# Substitutions at an antibody interface with a fungal cytoplasmic protein

How does an antibody grip a surface crowded with charged and polar groups? The site on this target, a fungal cytoplasmic protein, spans helices, loops and a short strand, with a few hydrophobic side chains among many that interact well with water. Each polar group buried by a binder needs a partner to replace the water it loses.

Target sequence: MSTTNLANPITSATLTIRLIKSFEFRTTKNLILKGIDLTNTTVEDLVNICKQEITTQSRFKPFRTVDLNCIKLYTQAHGHKTTNLIINVDNHHWIIDNWSQKLSDIEIDENETELSLFNRDLYDQFIQNPEIKWE

Starting antibody Fv: VH: QVQLVQSGAEVKKPGASVKVSCKASGYTVNTPRANWVRQAPGQGLEWMGDIYLLLTQAQYDKKFQGRVTMTRDTSISTAYMELSRLRSDDTAVYYCARDAYLSGSEKQIQVWGQGTTVTVSS VL: DIQMTQSPSFLSASVGDRVTITCRASQGIDGVIAWYQQKPEKAPKRLIYADDILDSGVPSRFSGSGSGTEFTLTISSLQPEDFATYYCQQNYSKPKTFGQGTKLEIK

Every structure and binding outcome here comes from computation, not experiment. HC and LC mark the antibody's heavy and light chains, and numbering runs sequentially along each chain. Each mutant is made from, and compared with, the incumbent, the best design so far.

## HC L54A and LC V32M

Q: What happens when HC L54A shortens one hydrophobic side chain and LC V32M lengthens another?

A: Computed binding goes down sharply, and the starting design remains the incumbent. HC L54 originally rests against target D45 and I49, and LC V32 against target Q57 and S58. The mutant cannot be placed reliably. A cavity at the first position or crowding at the second could be responsible.

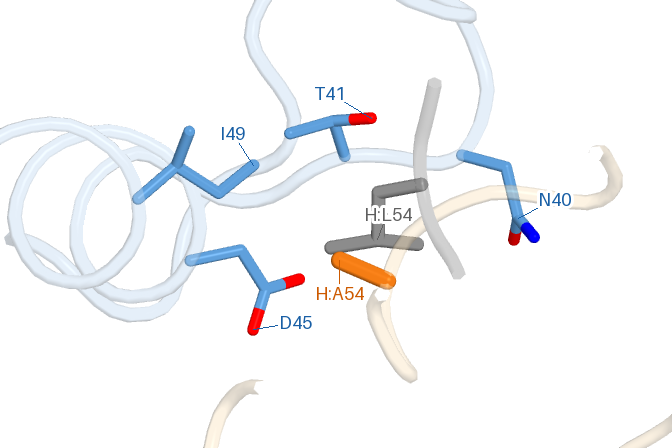
HC L54A beside target D45 and I49, with the old side chain gray, the new one orange and target residues blue. Here and below, any dashes link polar atoms that lie close in one sampled model; only those that persist from model to model count as bonds in the text.

## HC D99S and HC E106G

Q: HC D99S and HC E106G remove two negative charges from CDR-H3. How does the interface respond?

A: The modelled interaction gets weaker, so neither is kept. HC D99 lies against target Q52, while HC E106 sits near the like charge of target D67. Any relief from repulsion may be outweighed by lost packing or a floppier loop, but the mutant's pose is too uncertain to tell.

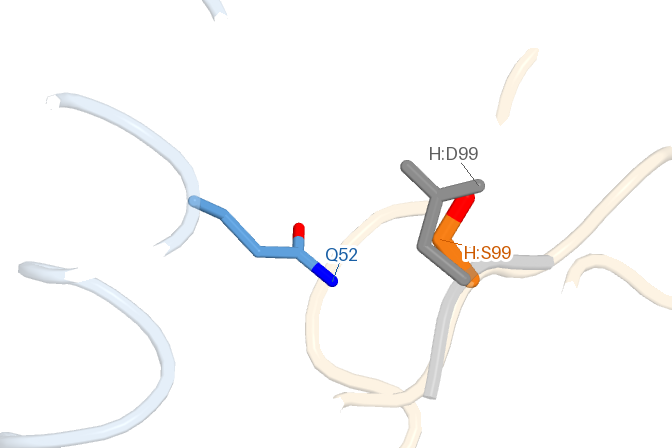
HC D99S with target Q52.

## HC Y101F and LC Y92D

Q: What follows from replacing two tyrosines through HC Y101F and LC Y92D?

A: Computed binding goes up, making this mutant the incumbent. In CDR-H3, the ring shifts from target N48 and K51 to K51 and Q52. In CDR-L3, aspartate exchanges tyrosine's packing against target S58 for a hydrogen bond to its backbone. HC E106 also gains a salt bridge to target K51. The new polar pairings plausibly help, though neither substitution can be credited alone.

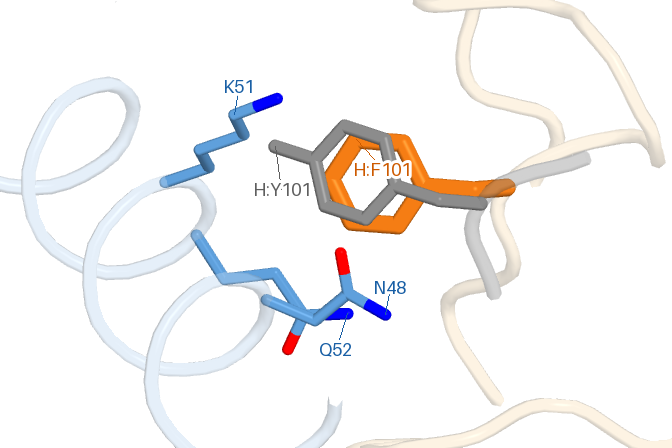
HC Y101F among target N48, K51 and Q52.

## HC N30P and HC L55M

Q: How does the design fare with HC N30P in CDR-H1 and HC L55M in CDR-H2?

A: The modelled interaction gets stronger, and both carry forward. Proline gives up asparagine's hydrogen bond to target E44 and its contact with D45. Where leucine reached only target I36, however, methionine lies along the strand from L33 to I36. Elsewhere, HC R33 gains a salt bridge to target E53, and HC T56 stops packing against target G35. Methionine's flexible chain may suit the strand, while proline may help shape its own loop.

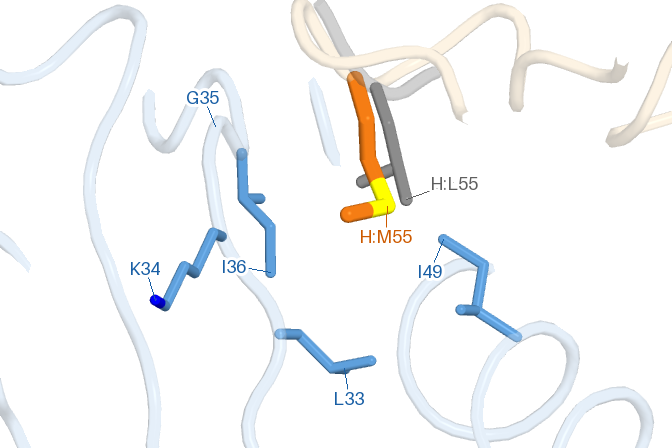
HC L55M alongside target L33, K34, G35, I36 and I49.

## LC G31W

Q: What does LC G31W do by adding a large ring to CDR-L1?

A: It sends computed binding far down and is discarded. The glycine backbone hydrogen-bonds to target R64, whereas the mutant has no dependable placement. Tryptophan may not fit, or the loop may need a backbone shape that glycine adopts more easily.

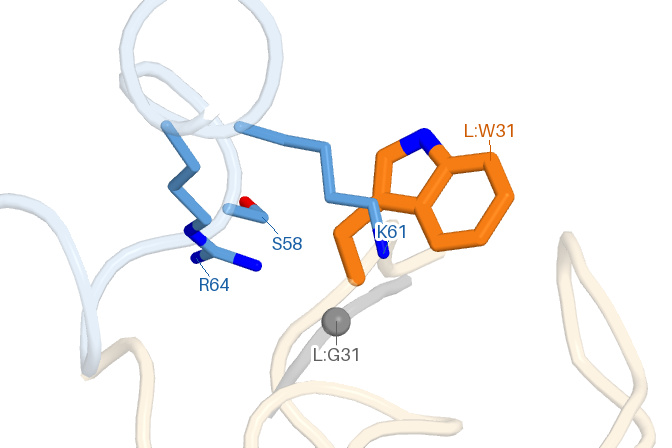
LC G31W near target S58, K61 and R64.

## HC M55R and HC S103P

Q: Which way do HC M55R and HC S103P move the prediction?

A: The modelled interaction becomes much weaker, leaving the incumbent in place. HC M55 covers the target strand, and HC S103 hydrogen-bonds to target E44; the replacements' contacts are uncertain. Arginine would bring positive charge beside target K34 and its hydrophobic neighbours, while proline removes a hydroxyl and constrains CDR-H3. Either could be costly.

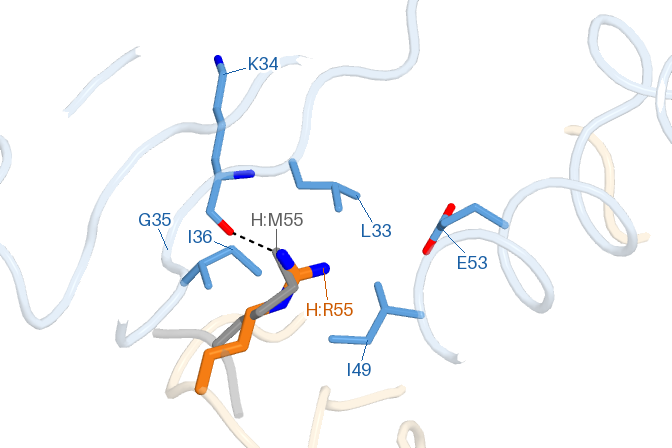
HC M55R with target L33 through I36, I49 and E53.

## LC N91Y

Q: LC N91Y exchanges a small amide in CDR-L3 for an aromatic ring. What results?

A: Computed binding rises, and the tyrosine joins the incumbent. Asparagine only grazes target T56, but tyrosine settles against it. HC R33 also gains a hydrogen bond to that threonine, although LC D30 loses a backbone hydrogen bond to target S58. The ring probably fills spare room at the interface.

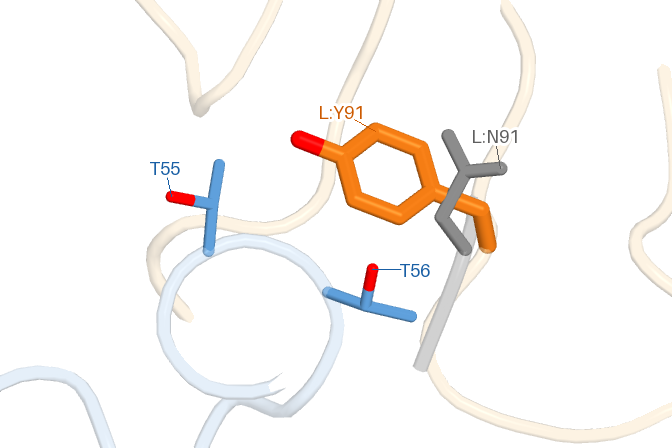
LC N91Y next to target T55 and T56.

## LC V32Y

Q: What is the effect of a tyrosine in CDR-L1, through LC V32Y?

A: The modelled interaction is far weaker, so valine stays. It nestles against target Q57 and S58, and no convincing arrangement emerges with tyrosine. This stretch of target may sit too close to accommodate a larger side chain, which would also fit the earlier mutant containing LC V32M.

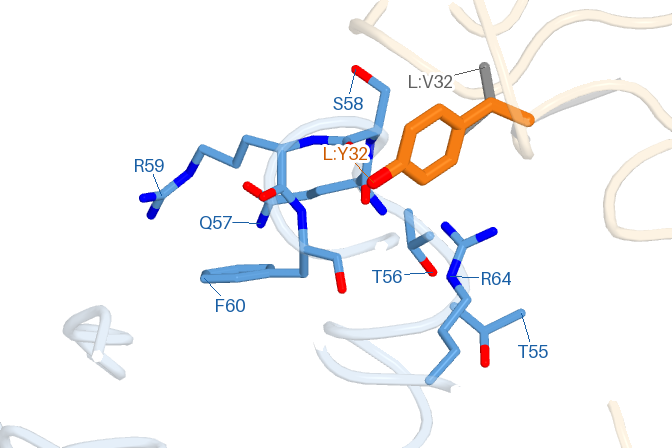
LC V32Y laid onto the earlier design's pose, near target Q57, S58 and R64.

## HC D99Y and HC S103Q

Q: Suppose HC D99Y and HC S103Q enlarge two CDR-H3 side chains. What then?

A: Computed binding drops steeply, and the pair is rejected. In the incumbent, HC D99 hydrogen-bonds to target Q52 through both backbone and side chain, and HC S103 bonds to target E44. The mutant's geometry is unresolved. Both positions may need short polar groups to meet their partners at the proper distance, but their effects cannot be separated.

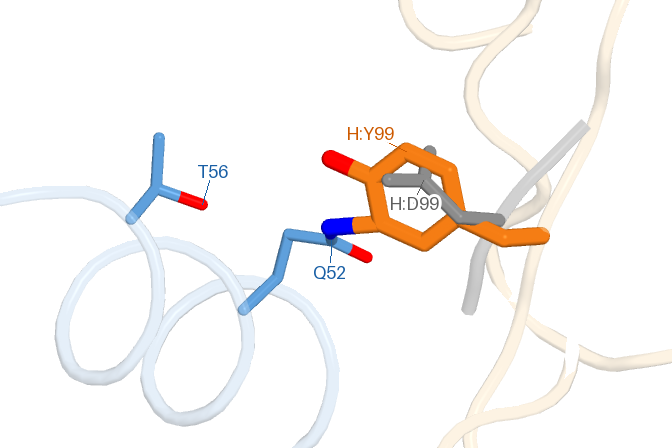
HC D99Y beside target Q52 and T56.

## HC Q57E

Q: HC Q57E adds negative charge to CDR-H2 with little change in shape. How does it compare?

A: The modelled interaction strengthens, and glutamate is retained. Glutamine lies against target K34, while glutamate only brushes it, so direct contact does not explain the gain. Longer-range attraction to the lysine is plausible, although no salt bridge appears.

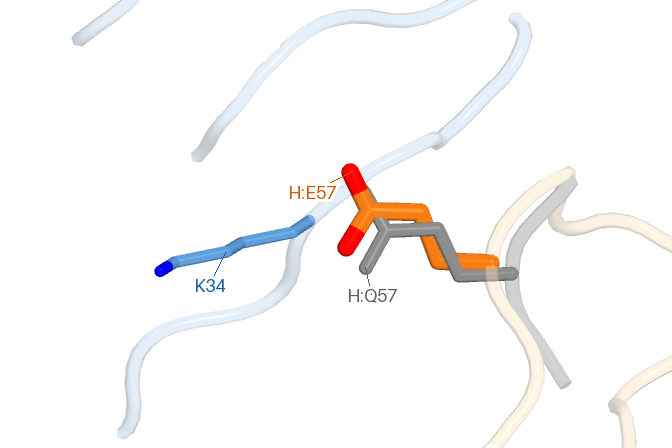
HC Q57E with target K34.

## LC K94Y

Q: What comes of trading a CDR-L3 charge for a ring with LC K94Y?

A: Computed binding goes down a long way, and lysine is kept. Neither residue touches the target consistently, yet LC Y49 loses its packing against target T55. That suggests an indirect shift in the light chain's seating, though the contacts leave the size of the drop unexplained.

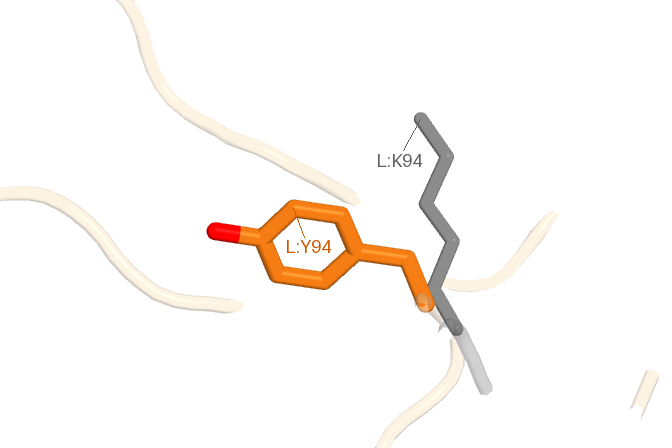
LC K94Y, with no target residue close enough to be drawn.

## HC F101T

Q: How does HC F101T, a small polar group in place of a ring, perform?

A: It weakens the modelled interaction and is not adopted. Phenylalanine spreads across target K51, Q52 and T55. Threonine instead makes backbone and side-chain hydrogen bonds to target Q52, while HC Q108 comes to rest against target T55. These apparently do not repay the loss of the ring, which can cover the carbon-rich parts of polar side chains.

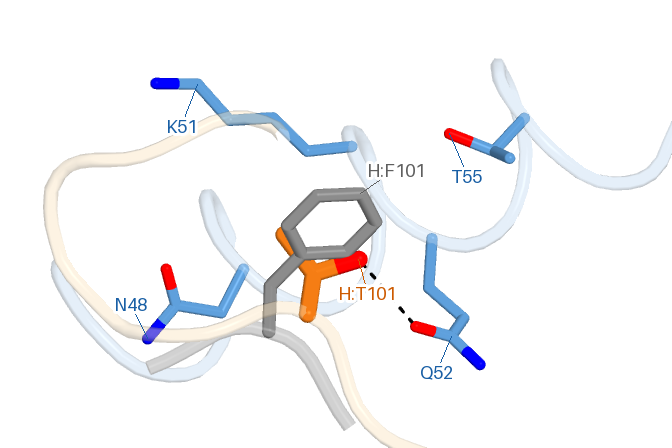
HC F101T among target N48, K51, Q52 and T55.

## HC L54G and LC K94Y

Q: What if LC K94Y is combined with HC L54G?

A: Computed binding falls heavily, and the incumbent stands. Glycine removes the side chain that meets target D45 and I49, LC K94 has no lasting contact to lose, and the mutant lacks a trustworthy pose. Since LC K94Y is very damaging alone, this result cannot establish the leucine's importance.

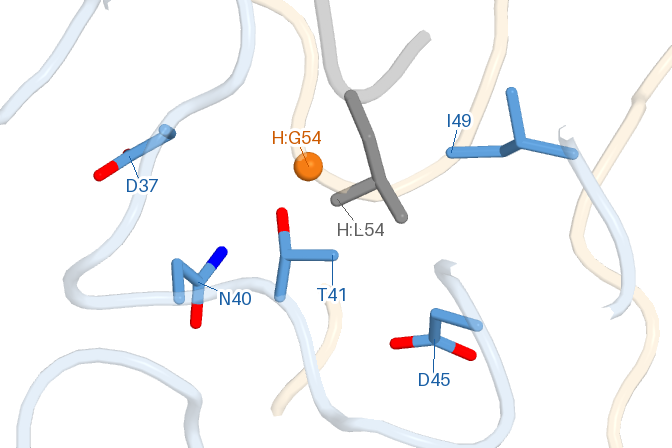
HC L54G near target D37, N40, T41, D45 and I49.

## HC R33A

Q: What happens when HC R33A trims a CDR-H1 arginine to a methyl group?

A: The modelled interaction gets much weaker, so arginine remains. It leans on target Q52, forms a salt bridge with E53 and hydrogen-bonds to T56. Alanine offers neither the reach nor the charge, and the complex has no well-defined arrangement. Arginine therefore looks like an anchor on the helix.

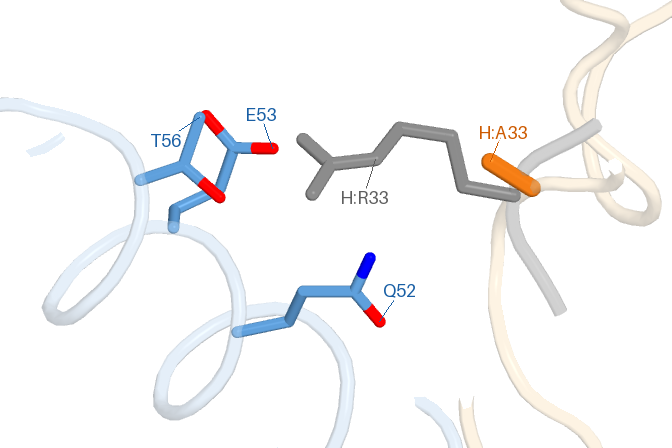
HC R33A with target Q52, E53 and T56.

## LC V32Y in the HC Q57E background

Q: How does LC V32Y behave now that the incumbent carries HC Q57E?

A: Computed binding again goes far down, and the substitution is dropped. Valine still sits against target Q57 and S58, and the tyrosine mutant again cannot be positioned with confidence. A heavy-chain charge change would hardly be expected to relieve crowding here.

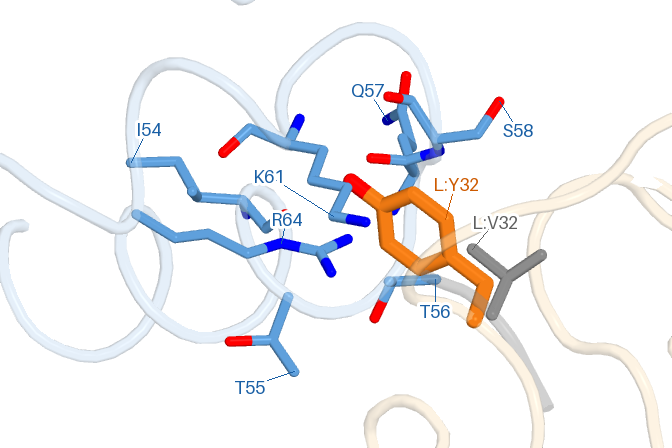
LC V32Y laid onto the earlier design's pose, near target T56, Q57, S58 and K61.

## The resulting design

The best design overall carries HC N30P, L55M, Q57E and Y101F with LC N91Y and Y92D. Its modelled interaction is far stronger than the starting design's, and its interface is predicted with confidence.

Final sequence: VH: QVQLVQSGAEVKKPGASVKVSCKASGYTVPTPRANWVRQAPGQGLEWMGDIYLLMTEAQYDKKFQGRVTMTRDTSISTAYMELSRLRSDDTAVYYCARDAFLSGSEKQIQVWGQGTTVTVSS VL: DIQMTQSPSFLSASVGDRVTITCRASQGIDGVIAWYQQKPEKAPKRLIYADDILDSGVPSRFSGSGSGTEFTLTISSLQPEDFATYYCQQYDSKPKTFGQGTKLEIK

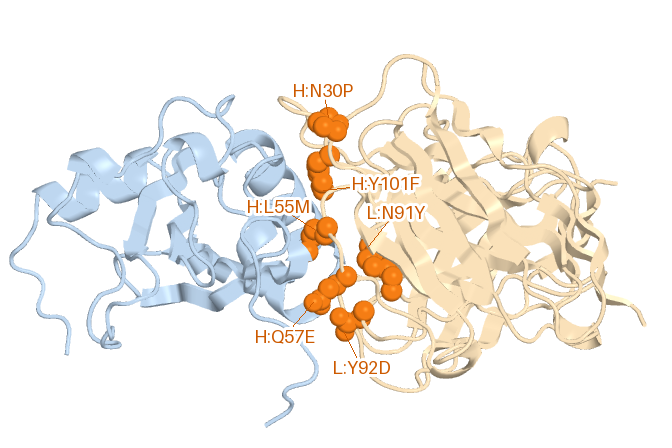
The whole final complex, with the target pale blue, the binder pale orange and side chains that differ from the start as orange spheres.

## What this target wants from a binder

Along the target helix, the predictions favor polar anchors surrounded by rings. HC R33 pairs with target E53, which HC Y52 also hydrogen-bonds to. HC F101 covers target K51, Q52 and T55, and LC Y91 meets target T56. Single substitutions support the choices at HC 33, HC 101 and LC 91. Short polar HC D99 and S103 supply hydrogen bonds, though they are varied only in paired substitutions.

Near the strand, the predictions favor hydrophobic HC M55, a backbone hydrogen bond from HC T56 to target G35, and acidic HC E57 close to target K34. Neighbouring HC L54 covers target D45 and I49. The evidence for both hydrophobic residues also comes from pairs.

Around target Q57 to R64, the favored design keeps LC G31 and V32 compact, with LC D30 paired to target K61 and LC D92 hydrogen-bonded to target S58.

The predictions argue against bulky rings at LC 31 or 32, tyrosine at LC 94, truncating HC R33 and removing the ring at HC 101. More tentatively, they disfavor positive charge at HC 55.